# Editing a nanobody against an AraC effector-binding domain

The starting design is a 123-residue nanobody that lays its CDR3 loop across strands and a helix of its target, a bacterial AraC effector-binding domain-containing protein.

Target sequence: MTDPVRFETGRPMLLGGLRRHHAFAHADFGGQWRDFSALGPLPGQLGEHAYGVICGVTATECEYMCAVEVAALEVLPKMLRRMRIEPQTYAVFLHRGHVSTMPHTWQQALEWLAQSAYQSAHKPDFERYGAAFDPDTGSGEVELWLAVLPRQAIA

Starting nanobody: QVQLQESGGGLVQAGGSLRLSCTASGRTFLISFMGWFRQAPGKEREFVATVRLSDGSTDYADSVKGRFTISRDNAKNTVYLQMNSLKPEDTAVYYCAAVQIFREGSGPFLIYWGQGTQVTVSS

Predicted starting complex, target first:
């Protein structure tokens, strides 16, 4: 069983980034990250972390956003999208290895949630990439931030 | 994890029918959708049909609407693809897929793929 490495009360963040549709039949998340990286630093970018957010999912496709934190007043290029992350409690899990195995780490995190004293906050979950991740190899450490609330008693 | 096993492929004359089956095993209680994709020689894989396991609602690629029917048997963790009025352009490897979605409309997901079953439609 995988436990969170920590709990953290997240601060508000504004994320700016590249949001794309992927058909499951031929998804190319690596290409999306390459295209996003080629833009260089965004106007008003804060910090050194990058973020990955699954914004939509259906039976046949998903929508994924590659992002960085930006200042609330910055003007982003028109092709980029904006997402607000509100303060809330996160259970933070650590993925070690290549990103192709990250869905299994997500599965372990969600299995933990089901057995825990917490439930989904129904707010964006996200991946956070920092210095311990090597984008050239697609491997390293990635944090998985699962938005949680204490489990409610039945009303 | 989830393992998928396809069966029912083969050789059939144009205008004929085949029925594909896909049985899921393992942690199947979390699967949201099951469906079929196909890959013809020299082409990219494409969507064929899907069914939501909770309510039986279906969706189809335009190229197969009216000819293919997807159905489910939740008690057996099995989905079926009834393929009627087959055409040579339906020749492909057909892959079963299972999609696990943890929260409606967003958030983490997993996709499991079967090994594929060959369907060949002769003219």
């Amino acid at each position: 069983m995988t436990d969170p490495v920590r709990f953290e009360t997240g601060r508000p963040m504004l994320l700016g980034g590249l949001r794309r549709h992927h058909a499951f039949a031929h998804a190319d998340f690596g290409g999306q990250w390459r295209d996003f990286s080629a833009l260089g630093p965004l106007p008003g970018q804060l910090g050194e972390h990058a973020y990955g957010v699954i914004c939509g999912v259906t039976a046949t496709e998903c929508e994924y956003m590659c992002a960085v934190e930006v200042a609330a007043l910055e003007v982003l290029p028109k092709m980029l999208r904006r997402m607000r992350i509100e303060p809330q409690t996160y259970a933070v899990f650590l993925h070690r290895g290549h990103v192709s195995t990250m869905p299994h780490t997500w599965q372990q995190a969600l299995e933990w949630l089901a057995q825990s004293a917490y439930q989904s906050a129904h707010k964006p979950d996200f991946e956070r990439y920092g210095a311990a991740f090597d984008p050239d190899t697609g491997s390293g450490e990635v944090e998985l931030w699962l938005a949680v609330l204490p489990r409610q008693a039945i009303a | 994890q989830v393992q998928l096993q396809e069966s029912g492929g083969g050789l059939v004359q144009a205008g004929g029918s085949l029925r594909l089956s896909c049985t899921a095993s393992g942690r199947t209680f979390l699967i949201s959708f099951m469906g079929w994709f196909r890959q013809a020689p020299g082409k990219e894989r494409e969507f064929v049909a899907t069914v939501r396991l909770s309510d039986g609602s279906t969706d189809y690629a335009d190229s197969v609407k009216g000819r293919f029917t997807i159905s489910r048997d939740n008690a057996k963790n099995t989905v079926y693809l009834q393929m009627n009025s087959l055409k040579p352009e339906d020749t492909a490897v057909y892959y079963c897929a299972a999609v696990q979605i943890f929260r409606e409309g967003s958030g983490p997901f997993l996709i499991y793929w079967g090994q594929g079953t060959q369907v060949t439609v002769s003219s």

Numbering runs sequentially along each chain, and residues are the binder's unless marked as the target's. F109 sits among target F24, I54, V57 and C62, R103 forms a salt bridge with target D125, and framework residues meet target A25 and T60.

All structures and binding effects here are computed, not measured. Each variant is compared with the parent sequence, the best design up to that point.

## F to L at position 109, Y to D at position 112

Q: Are L109 and D112 tolerated without loss of affinity?

A: No, predicted affinity falls sharply, and the variant cannot be placed reliably. Y112 only grazes target Q107, so shrinking the well-surrounded F109 is the likelier cause, though neither edit is isolated.

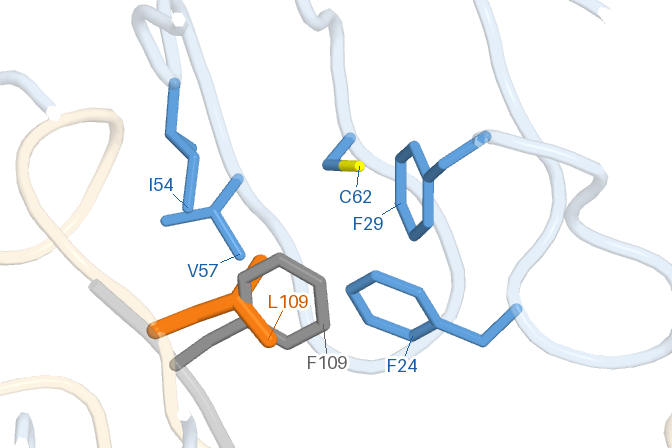
F to L at position 109 (old side chain gray, new orange), with target F24, F29, I54, V57 and C62 in blue. These views use one predicted model apiece and draw its polar contacts as dashes; the text counts only contacts that most of the models share.

## R to A at position 27, F to Y at 33, S to G at 106, Y to W at 112

Q: Would these edits be considered affinity-maturing?

A: Yes, modelled affinity improves, and this variant becomes the parent sequence. Y33 still meets target A59, while G106 and W112 remain marginal contacts. R27's salt bridge to target E111 disappears, as does G105's backbone hydrogen bond to target V57, so the contacts do not explain the gain.

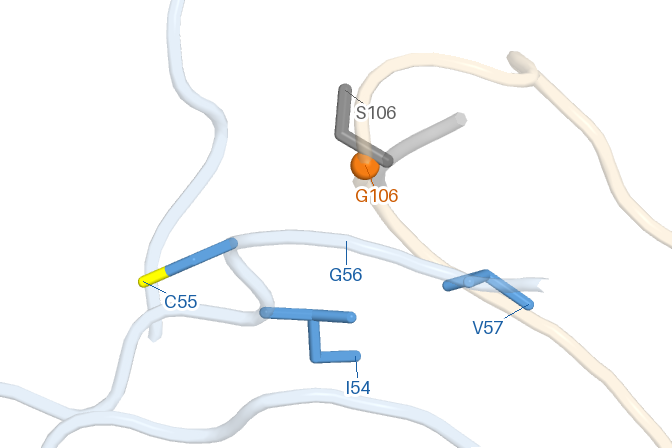
S to G at position 106, beside target I54 through V57.

## R to D at position 103

Q: Should I worry that D103 might wreck binding?

A: No, predicted binding is about the same, and the parent sequence stays. R103 rests against target H122, hydrogen-bonds to the target K123 backbone and pairs with target D125. D103 trades these for a hydrogen bond to target H122, suggesting that positive charge is dispensable.

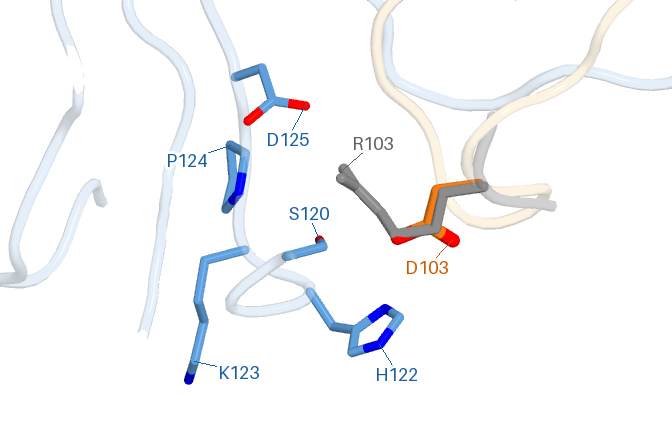
R to D at position 103, with target H122, K123 and D125.

## Y to P at position 33, F to L at position 109

Q: How do P33 and L109 affect affinity?

A: Computed affinity drops steeply, with no dependable binding mode. Proline may distort CDR1 where Y33 meets target A59, and leucine may underfill the hydrophobic site of F109.

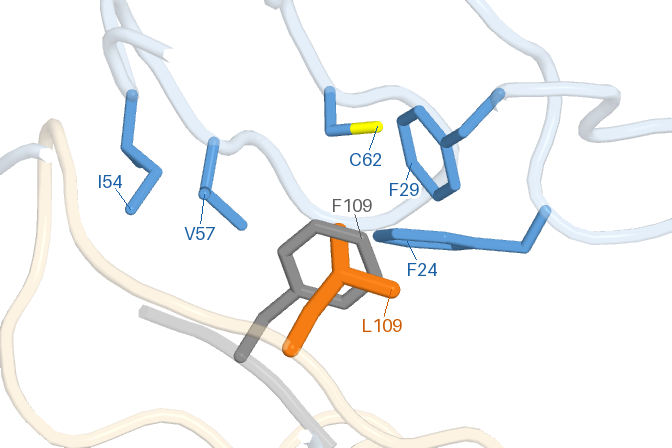
F to L at position 109, among target F24, I54, V57 and C62.

## G to S at position 106, G to L at position 107

Q: Is binding lost with S106 and L107?

A: Yes, predicted binding declines greatly, and the placement becomes uncertain. The starting design accommodates S106, which points toward L107. G107 hydrogen-bonds to target I54, backbone to backbone, and so close an approach may leave no room for a side chain.

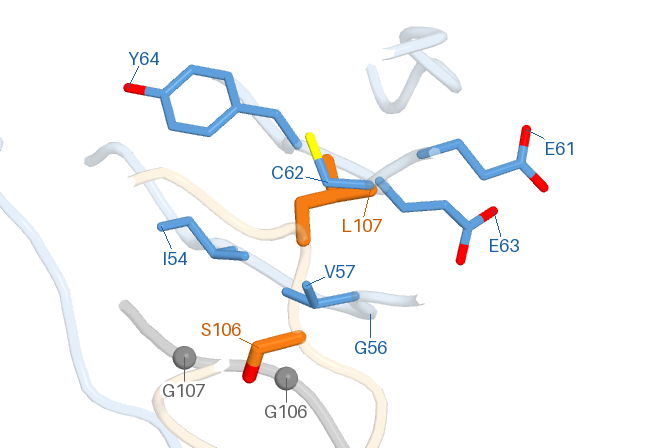
G to S at position 106 and G to L at 107, laid onto the parent's pose near target I54, G56 and V57.

## I to E at position 101, G to V at 106, G to L at 107, I to L at 111

Q: Is this combination tolerated?

A: No, a large affinity loss is predicted, and no convincing complex forms. Both glycines gain bulk, a charge replaces I101 beside target V57 and T58, and the side chain facing target F24 changes shape. Any of these could contribute.

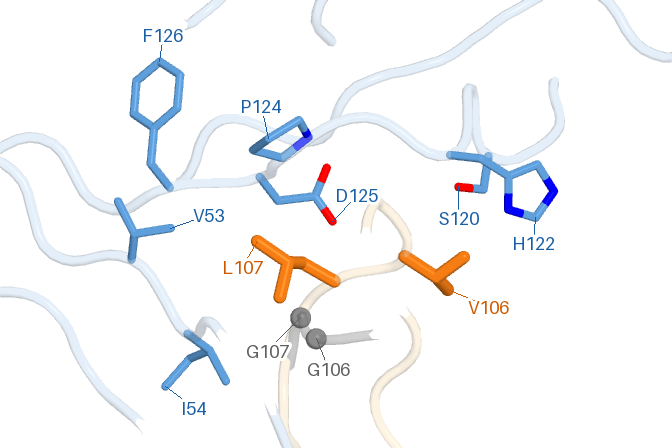
G to V at position 106 and G to L at 107, with target V53, I54, H122 and D125.

## F to G at position 102

Q: Would G102 count as an affinity-maturing edit?

A: No, it severely erodes modelled affinity. F102 lies against target L110, L113 and S120, whereas glycine holds no lasting contact. P108 newly reaches target L146, apparently too little to replace the ring.

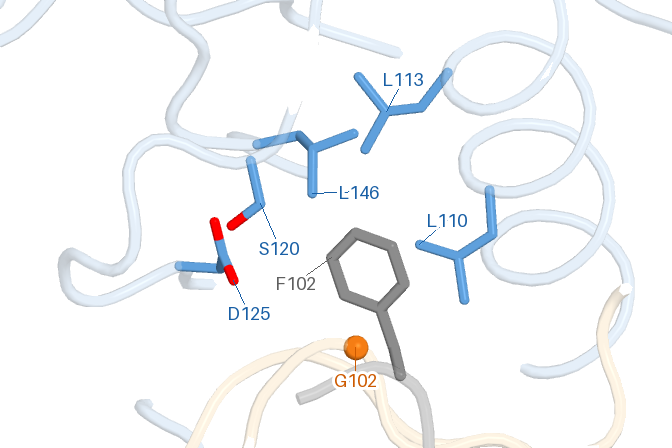
F to G at position 102, with target L110, L113, S120 and L146.

## T to A at position 50

Q: I'm worried A50 might wreck binding. Should I be?

A: Yes, binding is predicted to worsen greatly. T50 sits against target A59, which alanine hardly reaches. That small change does not fully explain so large a loss.

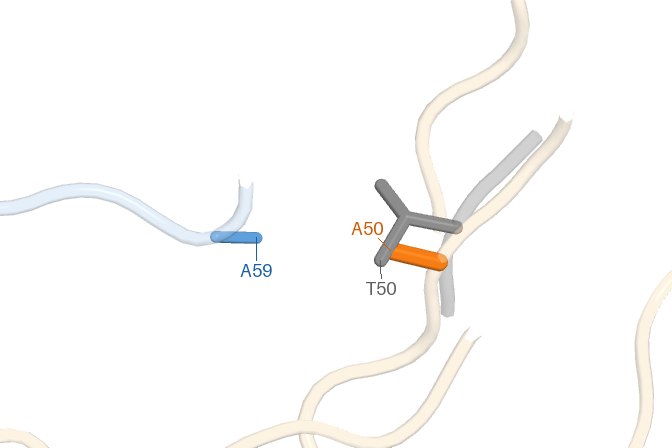
T to A at position 50, beside target A59.

## F to R at position 109

Q: What does R109 do to affinity?

A: Predicted affinity plunges, leaving no trustworthy pose. The nonpolar site around F109, formed by target F24, I54, V57 and C62, probably cannot compensate for burying a charge.

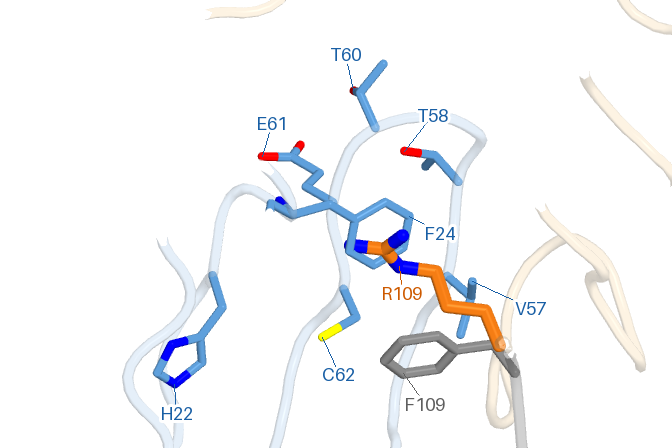
F to R at position 109, laid onto the parent's pose near target F24, V57 and C62.

## F to L at position 102, G to D at position 106

Q: Is binding lost with L102 and D106?

A: Yes, computed binding is far weaker, and the arrangement is unresolved. Leucine may cover target L110 and L113 less well than the ring does, or aspartate may crowd the target strand around G56.

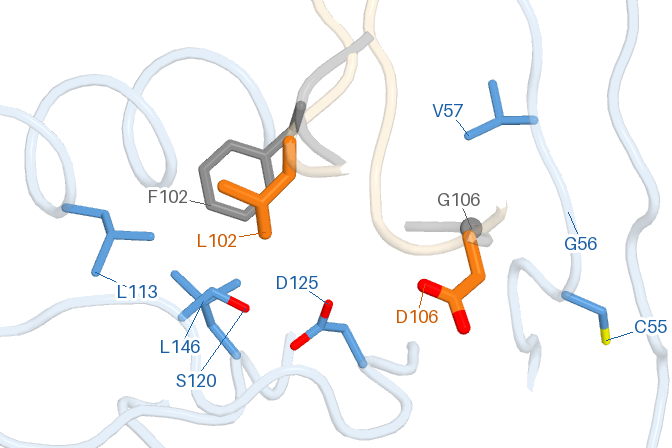
F to L at position 102 and G to D at 106, with target G56, V57, L113 and S120.

## R to K at position 103, P to R at position 108

Q: Are K103 and R108 tolerated without loss of affinity?

A: No, predicted affinity falls. K103 keeps arginine's partners and adds a hydrogen bond to target S120, while W112 settles against target Q107. R108 retains target W106 and L110 but loses target D125. I101 leaves target T58, and G107 loses its backbone bond to target I54, suggesting that proline helps shape the loop.

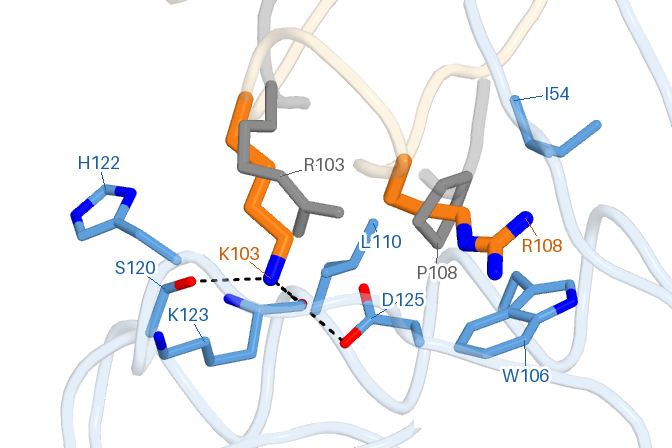
R to K at position 103 and P to R at 108, with target W106, L110, H122 and D125.

## G to R at position 106, F to W at 109, L to F at 110, I to W at 111

Q: Would this set mature affinity?

A: No, modelled affinity is far lower, with no credible placement. Every edit adds bulk, possibly overfilling an interface where the parent already fits against target F24, V57, P103 and Q107.

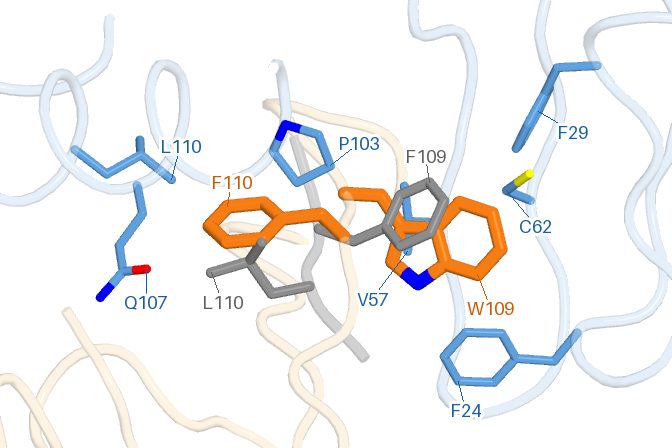
F to W at position 109 and L to F at 110, with target F24, V57, P103 and Q107.

## R to S at position 103

Q: Is there reason to worry about S103?

A: Yes, binding is expected to weaken. Serine gives up target H122, K123 and D125 and merely brushes target V57. E104 gains a backbone bond to target V57, while E44 loses target H26. Since aspartate is tolerated here, engaging target H122 may matter more than charge.

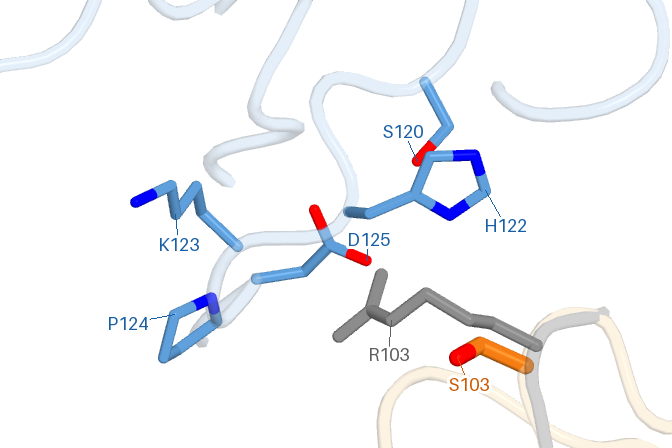
R to S at position 103, with target H122, K123 and D125.

## T to W at position 50, I to W at 101, G to N at 105, F to Y at 109

Q: How does affinity respond to these edits?

A: Predicted affinity decreases sharply, and the complex is poorly defined. The tryptophans may crowd target V57 through A59, and tyrosine brings a hydroxyl to a nonpolar site, but the effects cannot be separated.

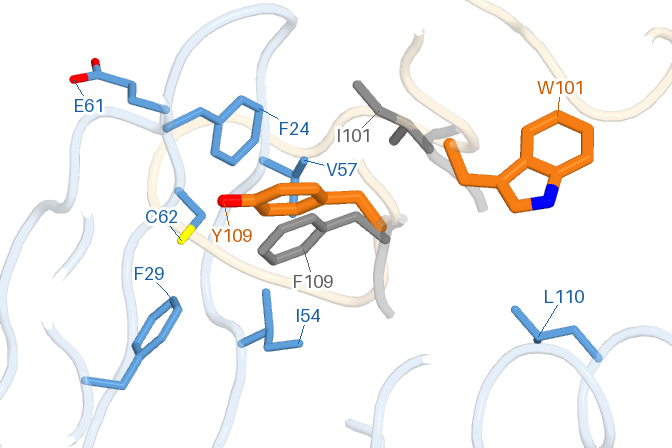
I to W at position 101 and F to Y at 109, laid onto the parent's pose near target F24, I54 and V57.

## L to E at position 30, I to M at position 111

Q: Is binding lost with E30 and M111?

A: No, predicted binding improves, making this the parent sequence. M111 keeps the contact with target F24, while E30 drops a glancing one with target Q107. Nearby, T28 now hydrogen-bonds to target E111, and binder F29 meets target L110 and E111, although binder L110 loses target P103. CDR1 may sit better against the helix, but neither edit alone can be credited.

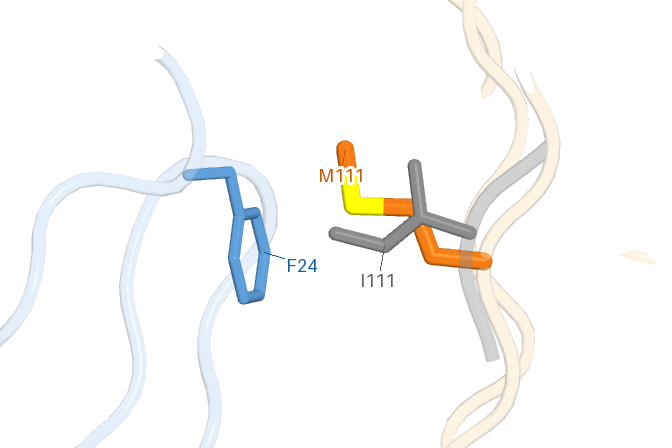
I to M at position 111, beside target F24.

## V to L at position 99

Q: Would L99 be considered affinity-maturing?

A: Yes, computed affinity rises, and the edit joins the parent sequence. Valine contacts only target F24, whereas leucine also reaches target V57 and A59. It probably fills spare hydrophobic space, outweighing I101's lost contact with target T58.

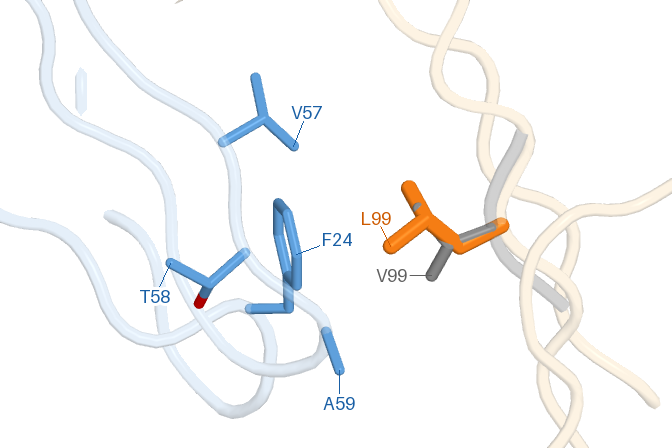
V to L at position 99, with target F24, V57, T58 and A59.

## L to F at position 99

Q: Should I worry that F99 might wreck binding?

A: Yes, predicted binding is far worse, and no reliable pose emerges. The space between target F24, V57 and A59 seems to suit leucine but not a larger, rigid ring.

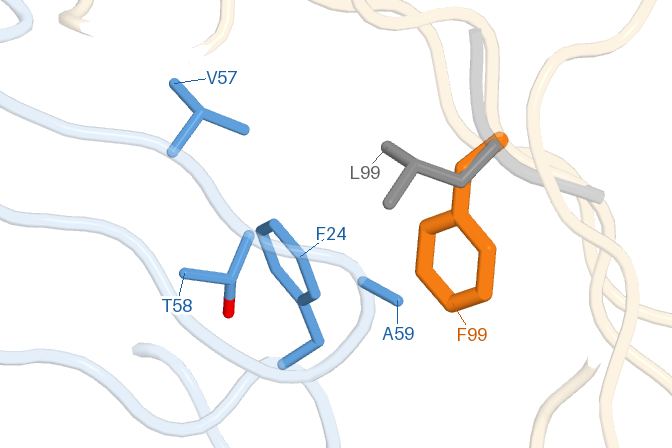
L to F at position 99, with target F24, V57, T58 and A59.

## The resulting design

The best design is the variant that introduces L99, and it is predicted to bind far better than the start. It also carries A27, E30, Y33, G106, M111 and W112.

Final sequence: QVQLQESGGGLVQAGGSLRLSCTASGATFEISYMGWFRQAPGKEREFVATVRLSDGSTDYADSVKGRFTISRDNAKNTVYLQMNSLKPEDTAVYYCAALQIFREGGGPFLMWWGQGTQVTVSS

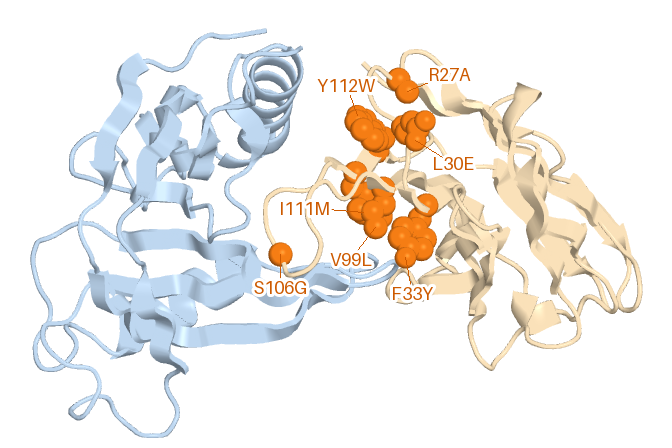
The final complex, with the target pale blue, the binder pale orange and side chains that differ from the start as orange spheres.

## What this target wants

The predictions favor closely fitted hydrophobic side chains around target F24 and V57: phenylalanine at binder position 109, leucine at 99, isoleucine at 101, and methionine or isoleucine at 111. Against the target helix, they favor an aromatic ring at 102 and proline at 108, supported by T28 and F29. They also favor a small residue at 106, glycine at 107, threonine at 50, and a polar side chain at 103 that reaches target H122.

The clearest things to avoid are arginine at 109, phenylalanine at 99, glycine at 102, alanine at 50 and, less severely, serine at 103. Other replacements of F109 and added bulk at 106 through 108 also look unfavorable, though that evidence comes only from combined edits.